# Minibinder design against a Campylobacter concisus relaxase domain protein

Target sequence: MLVKFLRTYTGGGLGSINYLLNERKAAGTARVIKGDENLTRAIIKGITYKQKTCFGVLSFEEKYDFLTEEQKLKIIKDFERALLGEYMLERTNVLWVEHSDKDGRLELNFLIPKR

Starting binder sequence: PSLEEEILNFSYNVRKNPGTASKELKILEKLAKKIEKAERKGASKAKMLKLKILMMRAIVLYIMMFGDQLSKKLQKRLDKIKDELFN

Modelled complex:
Amino acid sequence: MLVKFLRTYTGGGLGSINYLLNERKAAGTARVIKGDENLTRAIIKGITYKQKTCFGVLSFEEKYDFLTEEQKLKIIKDFERALLGEYMLERTNVLWVEHSDKDGRLELNFLIPKR
Amino acid sequence: PSLEEEILNFSYNVRKNPGTASKELKILEKLAKKIEKAERKGASKAKMLKLKILMMRAIVLYIMMFGDQLSKKLQKRLDKIKDELFN
């Protein structure tokens, strides 16, 4: 497992959500695994400043079906605790999108709108 | 204090007693250089992953505190940290 930030070059972070979902969702290689896409879009639309989101990925060598849904959600929860700590964990909205478009490898992308 | 403690102290202080966006970014830059040095000195994969997660937390907090204040110059400096540590 590698952890990476992804740069967002679009204002608002809506470009980041579109990148995560639009083309790959139609191809069946992207899905929301945790969080609320509509809420995340609404929060980003309400932000008026340049740095609106934090965007990153947990990248795995294994295929997307190596882990059960429960195991993936546990990884996500444990990572959120490590990333945010107790104070911010309850105050931060995080959207998680699974990708498998790179030879079926598991990628867990996360998008945190600034709140 | 260990490098882990330095990064945790940054995250605590930036929330409790924030300086300016520029001052806090300078601290992040120094921490990034220390993390890179630890990698060159042969820190284990497990230690490097832990340091990178702590640094990612620090960067997320910085963005949450100062995202509305980032000039183009500050944004470029922040992006450089992200590139050097995570890409």

The target is a relaxase/mobilization nuclease domain-containing protein from Campylobacter concisus, possibly a single domain of it. The site combines hydrophobic strand residues (Val3, Phe5, Cys54), a helix carrying Ala82 and Leu83, and loops bearing Arg7, Tyr49, Gln51, Tyr87, Met88 and Lys114. The 87-residue binder lays helix 3 across this surface, while helix 1 reaches target Tyr87 and helix 4 meets target Phe5 and Arg7.

All structures here are modelled, and every statement about binding is a prediction from those models, not a measurement. Each round alters the current lead, initially the starting binder, and is compared with it.

1. Asp68→Glu, in binder helix 3, ranks worse. The aspartate rests against target Tyr49, whereas the glutamate variant cannot be placed reliably on the target. Since the charge is unchanged, the extra methylene may be the difficulty, but there are no dependable new contacts to confirm this.

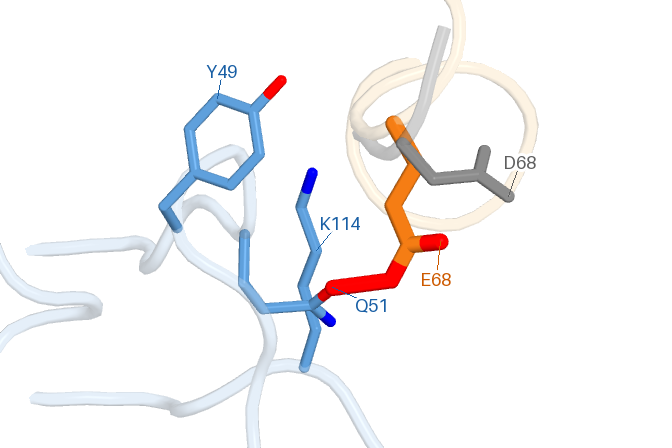
Binder Asp68→Glu, with the old side chain in gray, the new one in orange, and target Tyr49, Gln51 and Lys114 in blue. These views use one predicted model apiece and draw its polar contacts as dashes; the text follows the consensus of the predictions, so the two can differ.

2. Arg15→Tyr, in helix 1, is predicted to improve binding and becomes the current lead. Both side chains lie against target Tyr87, but an aromatic ring plausibly makes a firmer partner for it than a flexible, charged arginine. Elsewhere, binder Met64 gains packing with target Ile112 and Lys114.

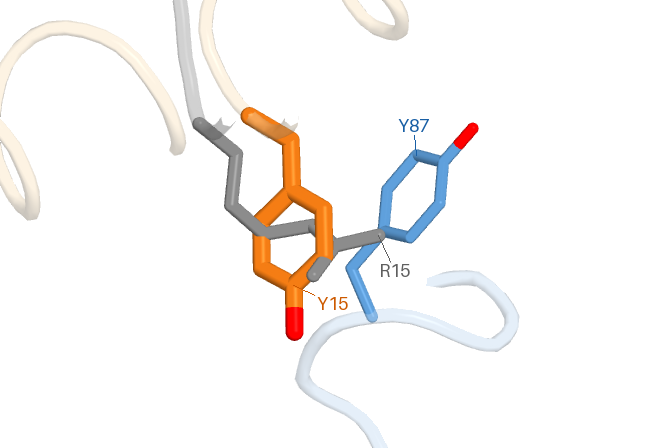
Binder Arg15→Tyr beside target Tyr87.

3. Tyr15→Asn underperforms in silico, so the tyrosine stays. Asparagine still reaches target Tyr87, though its small polar amide probably covers less of the ring. Other binder contacts also lapse: the Arg57 hydrogen bond to the target Ala82 backbone, Met64 packing with target Ile112, and the Asp83 salt bridge to target Arg7.

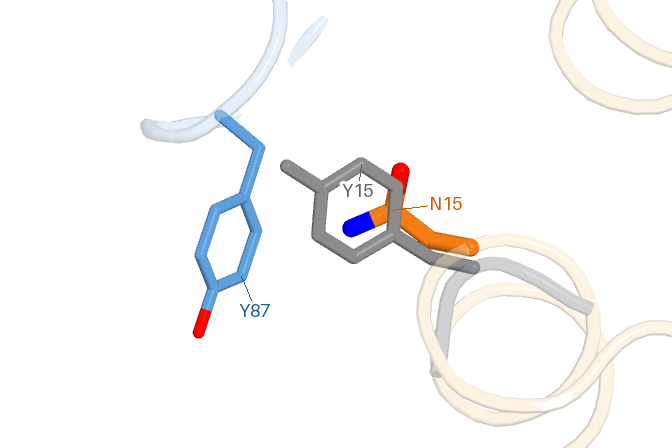
Binder Tyr15→Asn with target Tyr87.

4. Met56→Phe, in helix 3, ranks far worse. The methionine nestles among target Val3, Lys4, Phe5, Leu83 and Phe110, and with phenylalanine no trustworthy bound arrangement emerges. Both residues are hydrophobic, so shape is the likely issue: a flexible, unbranched chain can thread into a space that may not admit a rigid ring.

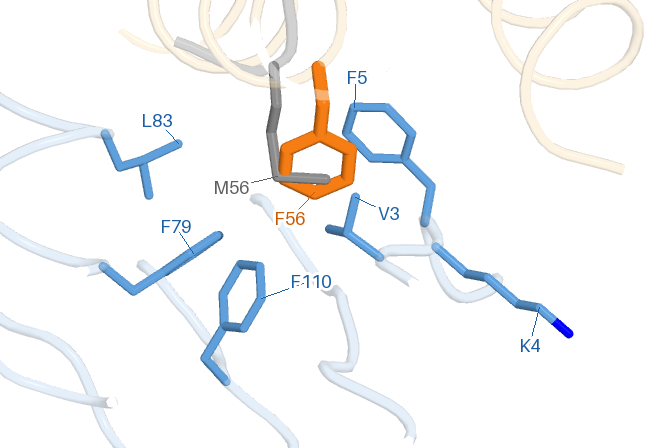
Binder Met56→Phe among target Val3, Lys4, Phe5, Phe79, Leu83 and Phe110.

5. Val60→Ile with Leu61→Tyr, both in helix 3, outperforms the current lead in silico, and both are carried forward. Binder Ile60 keeps the valine's contacts with target Cys54 and Leu83 but leaves Phe5. Where the leucine meets only target Met88, Tyr61 also covers target Leu84 and Tyr87 and hydrogen-bonds to the Leu84 backbone. Binder Tyr15, Lys16 and Leu49 pick up target Met88, Tyr87 and Val3, respectively. The tyrosine's wider reach is an attractive explanation, although this round does not separate the two substitutions.

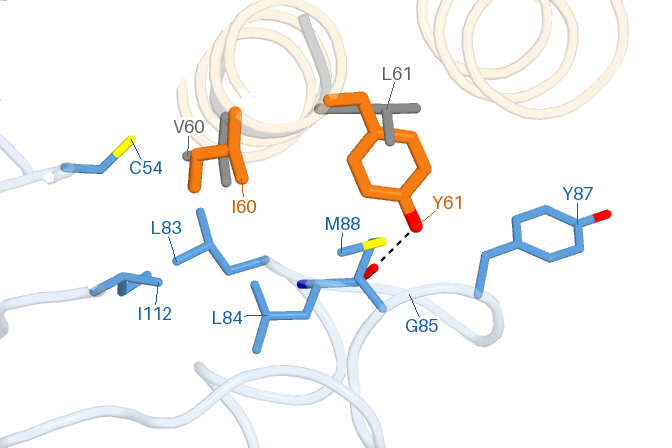
Binder Val60→Ile and Leu61→Tyr with target Cys54, Leu83, Leu84, Tyr87 and Met88.

6. Tyr61→Glu is predicted to weaken binding. Glutamate retains target Met88 but gives up target Leu84 and Tyr87, including the backbone hydrogen bond. Helix 1 also loses contacts with target Tyr87 and Met88, and new hydrogen bonds from binder Arg57 and Gln75 do not make up the difference. This largely nonpolar patch appears to suit a ring better than a carboxylate.

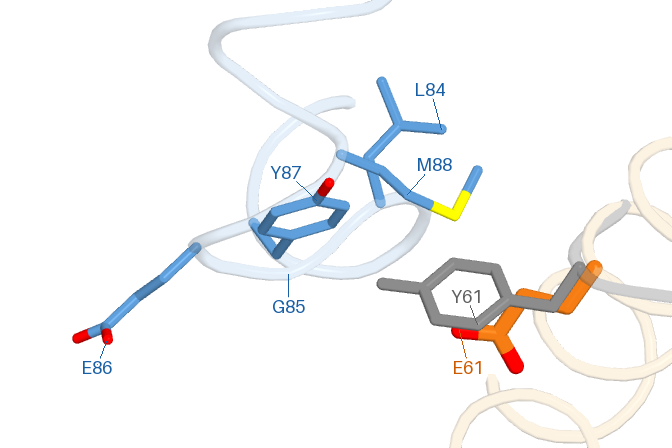
Binder Tyr61→Glu alongside the target stretch from Leu84 to Met88.

7. Tyr12→Met in helix 1 and Met64→Gln in helix 3 together leave the ranking about the same, and neither is kept. Binder Met12 touches target Tyr87, as the tyrosine does. Binder Gln64 preserves packing with target Met88 and Lys114 and adds backbone-mediated hydrogen bonds with target Lys114 and Arg115, while binder Lys16 gains one to target Tyr87. These bonds may only repay the cost of taking polar groups out of water.

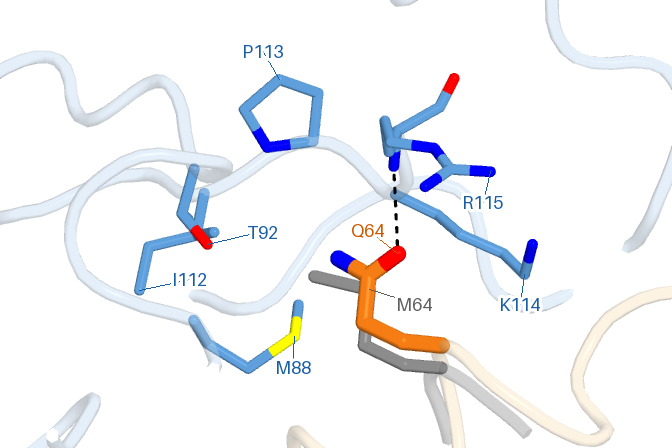
Binder Met64→Gln near target Met88, Thr92, Lys114 and Arg115.

8. Asn87→Gln, at the binder's C-terminus, makes no appreciable difference to predicted binding. A glancing contact with target Phe5 gives way to an equally faint one with target Lys4, as might be expected at the fringe of an interface. The backbone of binder Met64 gains a hydrogen bond to target Lys114, but the current lead stands.

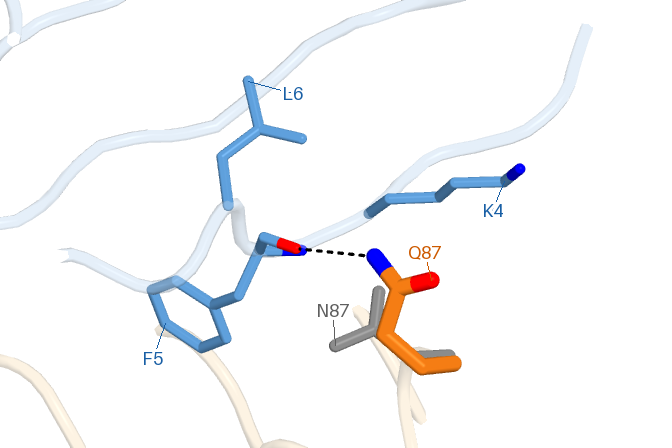
Binder Asn87→Gln with target Lys4, Phe5 and Leu6.

9. Ile63→Thr, in helix 3, ranks about level with the current lead and is not adopted. Isoleucine sits against target Gln51, Cys54 and Lys114, while the smaller threonine only grazes Lys114. The contacts do not explain why losing this packing costs so little.

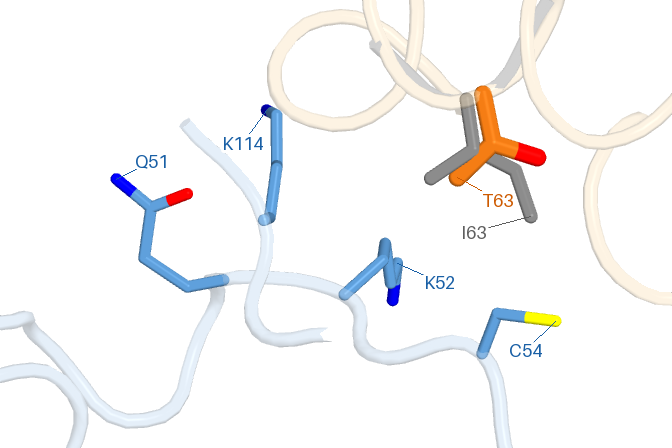
Binder Ile63→Thr facing target Gln51, Lys52, Cys54 and Lys114.

10. Arg57→Thr with Asp68→Val, both in helix 3, is predicted to impair binding severely. In the current lead, Arg57 hydrogen-bonds to the target Ala82 backbone and leans on target Leu83, and Asp68 meets target Tyr49. The variant has no reliable placement. Short, β-branched residues would struggle to reproduce these interactions and are less favorable in a helix, but either substitution could be responsible.

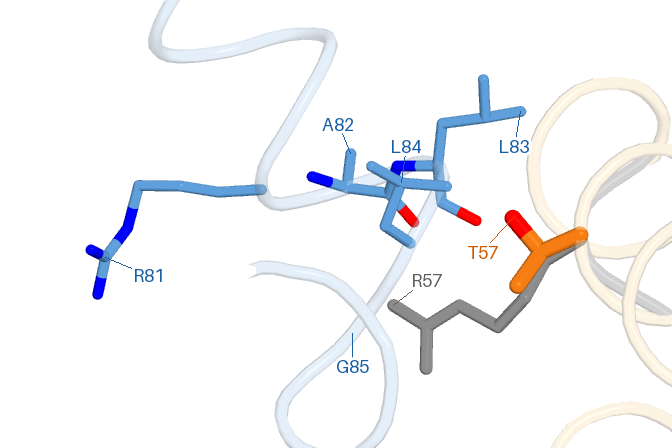
Binder Arg57→Thr, with the variant laid onto the earlier design's pose, beside target Arg81 to Gly85.

11. Tyr15→Phe in helix 1, combined with Leu49→Ile in helix 3, ranks worse. Phenylalanine keeps the tyrosine's contacts with target Tyr87 and Met88. Isoleucine, which branches closer to the backbone than leucine, loses hold of target Val3, and binder Ile63 slips off target Lys114. The lost packing may account for the result, though a role for the missing hydroxyl cannot be excluded.

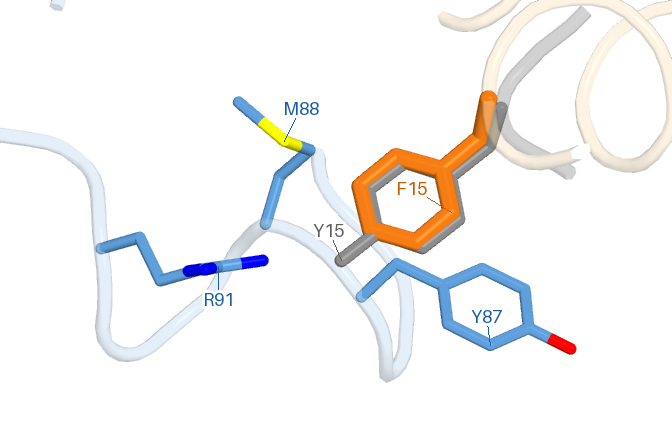
Binder Tyr15→Phe with target Tyr87, Met88 and Arg91.

12. Tyr15→Phe with Arg57→Lys underperforms by a wide margin in silico. The model finds no convincing complex, leaving the contacts of both binder positions undefined. Because Phe15 is compatible with a bound arrangement in round 11, suspicion falls on Lys57, although it is not tested alone. Lysine keeps the charge but lacks arginine's flat guanidinium group, which may be needed to engage the target backbone at Ala82.

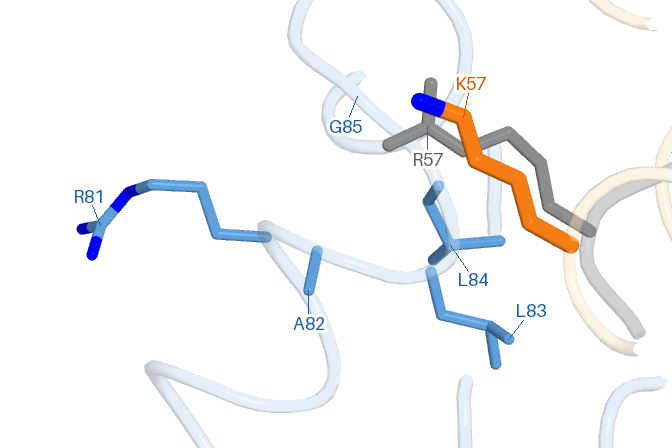
Binder Arg57→Lys next to target Arg81, Ala82, Leu83, Leu84 and Gly85.

13. With Lys16→Gln, in helix 1, predicted binding is essentially unchanged, and the lysine stays. Lysine lies against target Tyr87, whereas glutamine has no persistent partner. That contact seems dispensable, perhaps because binder Tyr12, Tyr15 and Tyr61 already engage the same ring.

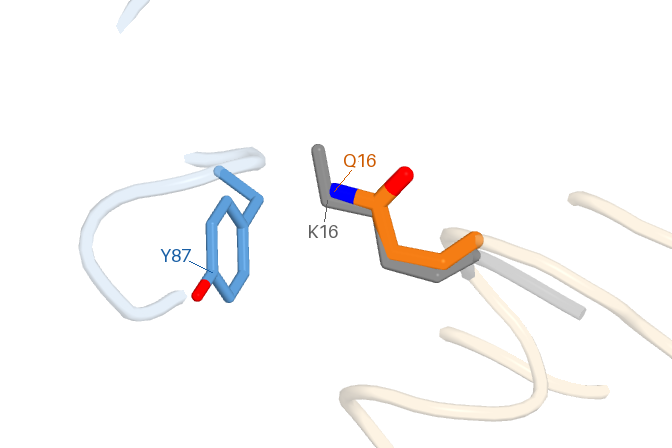
Binder Lys16→Gln and target Tyr87.

14. Lys82→Glu, in helix 4, is predicted to strengthen binding greatly and becomes the current lead. The lysine rests on target Phe5, while the glutamate forms a salt bridge with target Lys114. Reversing the charge probably suits this basic part of the target. Helix 3 also resettles: binder Ile53 moves from target Phe79 and Ala82 to Phe5 and Leu83, and binder Met56 trades target Val3 for Cys54. The gain may therefore reflect new packing as well as the ion pair.

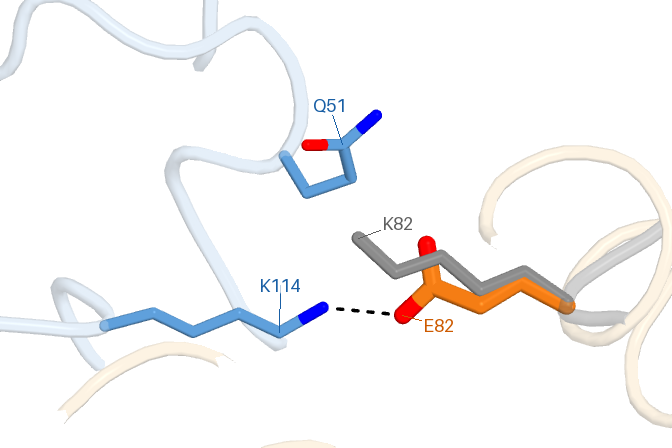
Binder Lys82→Glu, with the old binder laid onto the new pose, near target Gln51 and Lys114.

15. Gln69→Glu in helix 3 and Phe86→Tyr in helix 4 rank on a par with the current lead, and neither is retained. Binder position 69 has no lasting target contact in either form. Tyr86 keeps the phenylalanine's contact with target Phe5, extends to target Leu6 and Arg7, and hydrogen-bonds to target Gln51. Binder Asp83 gains a salt bridge to target Arg7. Losses may offset these gains, since binder Ile63 leaves target Gln51 and binder Gln75 loses its hydrogen bond to the target Lys50 backbone.

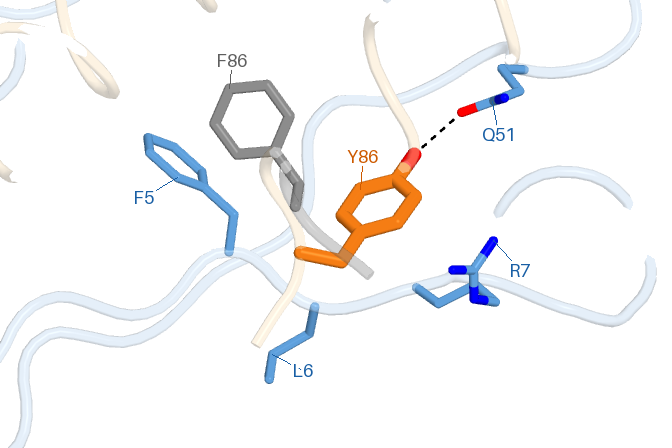
Binder Phe86→Tyr with target Phe5, Leu6, Arg7 and Gln51.

16. Ile59→Lys with Tyr61→Asn, both in helix 3, ranks far worse. Ile59 only brushes target Lys114, and its replacement finds no stable partner. Asn61 forfeits the tyrosine's packing and backbone hydrogen bond, keeping just a marginal contact with target Met88. Binder Tyr12 and Lys16 also leave target Tyr87, and binder Met64 leaves target Thr92. The pattern echoes round 6, but a new positive charge near target Lys114 could contribute too.

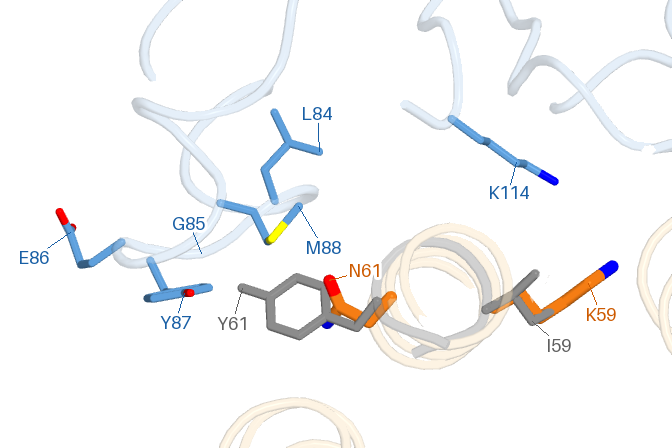
Binder Tyr61→Asn and Ile59→Lys with target Leu84, Tyr87, Met88 and Lys114.

17. Leu49→Ile and Met56→Val, both in helix 3, are together predicted to impair binding. As in round 11, isoleucine fails to maintain contact with target Val3. Valine still meets target Phe5 and Leu83 but misses Cys54, and binder Asp79 loses packing with target Gln51. Both replacements plausibly lack reach, though their shares of the effect are unknown.

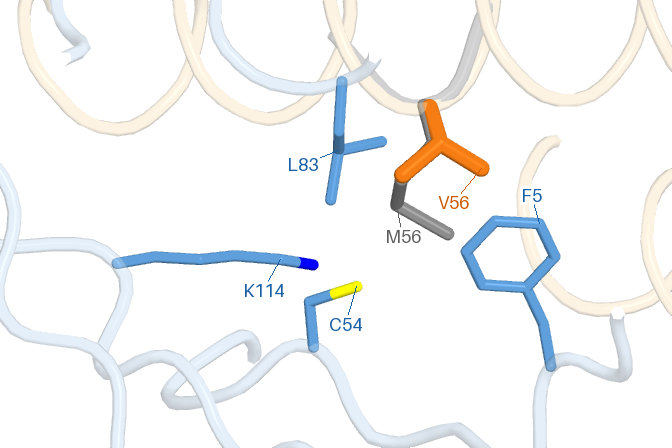
Binder Met56→Val among target Phe5, Cys54, Leu83 and Lys114.

18. Phe86→Tyr alone performs about the same in silico and is not kept. Either ring lies against target Phe5, and the additional contacts of round 15 do not recur. The aromatic ring seems to do the work here, with the hydroxyl adding little.

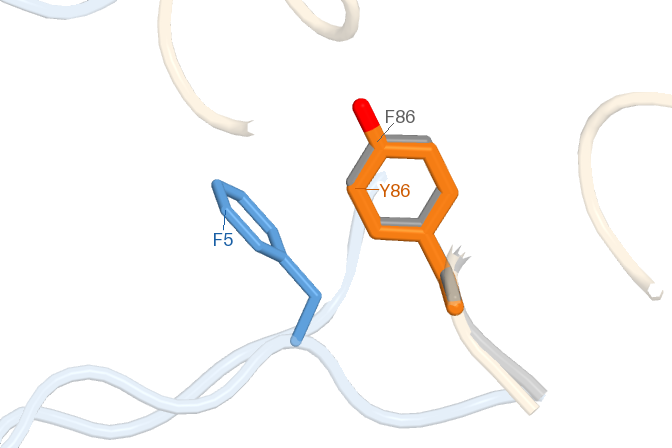
Binder Phe86→Tyr beside target Phe5.

The best design overall comes from round 14 and carries Arg15→Tyr, Val60→Ile, Leu61→Tyr and Lys82→Glu. It ranks far better than the starting binder, and its interface is predicted with confidence.

Final binder sequence: PSLEEEILNFSYNVYKNPGTASKELKILEKLAKKIEKAERKGASKAKMLKLKILMMRAIIYYIMMFGDQLSKKLQKRLDKIEDELFN

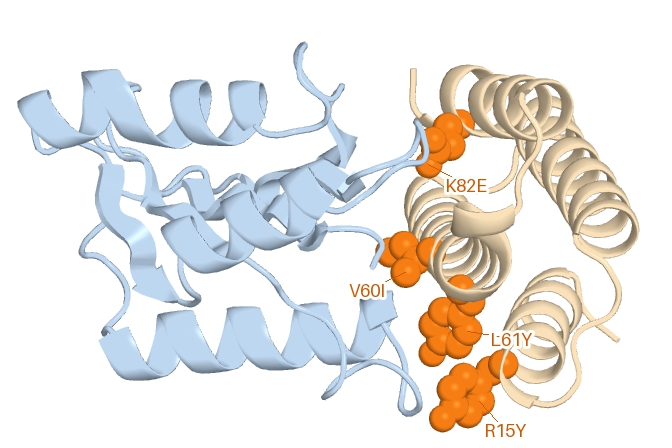
The whole final complex, with the target in pale blue, the binder in pale orange, and side chains that differ from the start as orange spheres.

Against this target, the predictions favor a hydrophobic face on binder helix 3, where Leu49, Ile53, Met56 and Ile60 cover target Val3, Phe5, Cys54, Leu83 and Leu84. Beside them, binder Arg57 hydrogen-bonds to the target backbone at Ala82 and Leu83. The target's Tyr87 and Met88 loop is best served by tyrosines at binder positions 15 and 61, the latter also bonding to the target Leu84 backbone. The basic loops favor acidic partners: binder Glu82, the clearest gain from a single substitution, pairs with target Lys114, while binder Asp68 and Asp79 pair with target Arg115 and Lys50.

The predictions tolerate the changes tried at binder positions 12, 16, 63, 64, 69, 86 and 87, even though some add or remove contacts. They disfavor phenylalanine at 56, asparagine at 15, glutamate at 61 or 68, and lysine at 82. On evidence from paired substitutions only, they also argue against replacing binder Arg57, introducing Lys59 with Asn61, or placing β-branched residues at 49 and 56.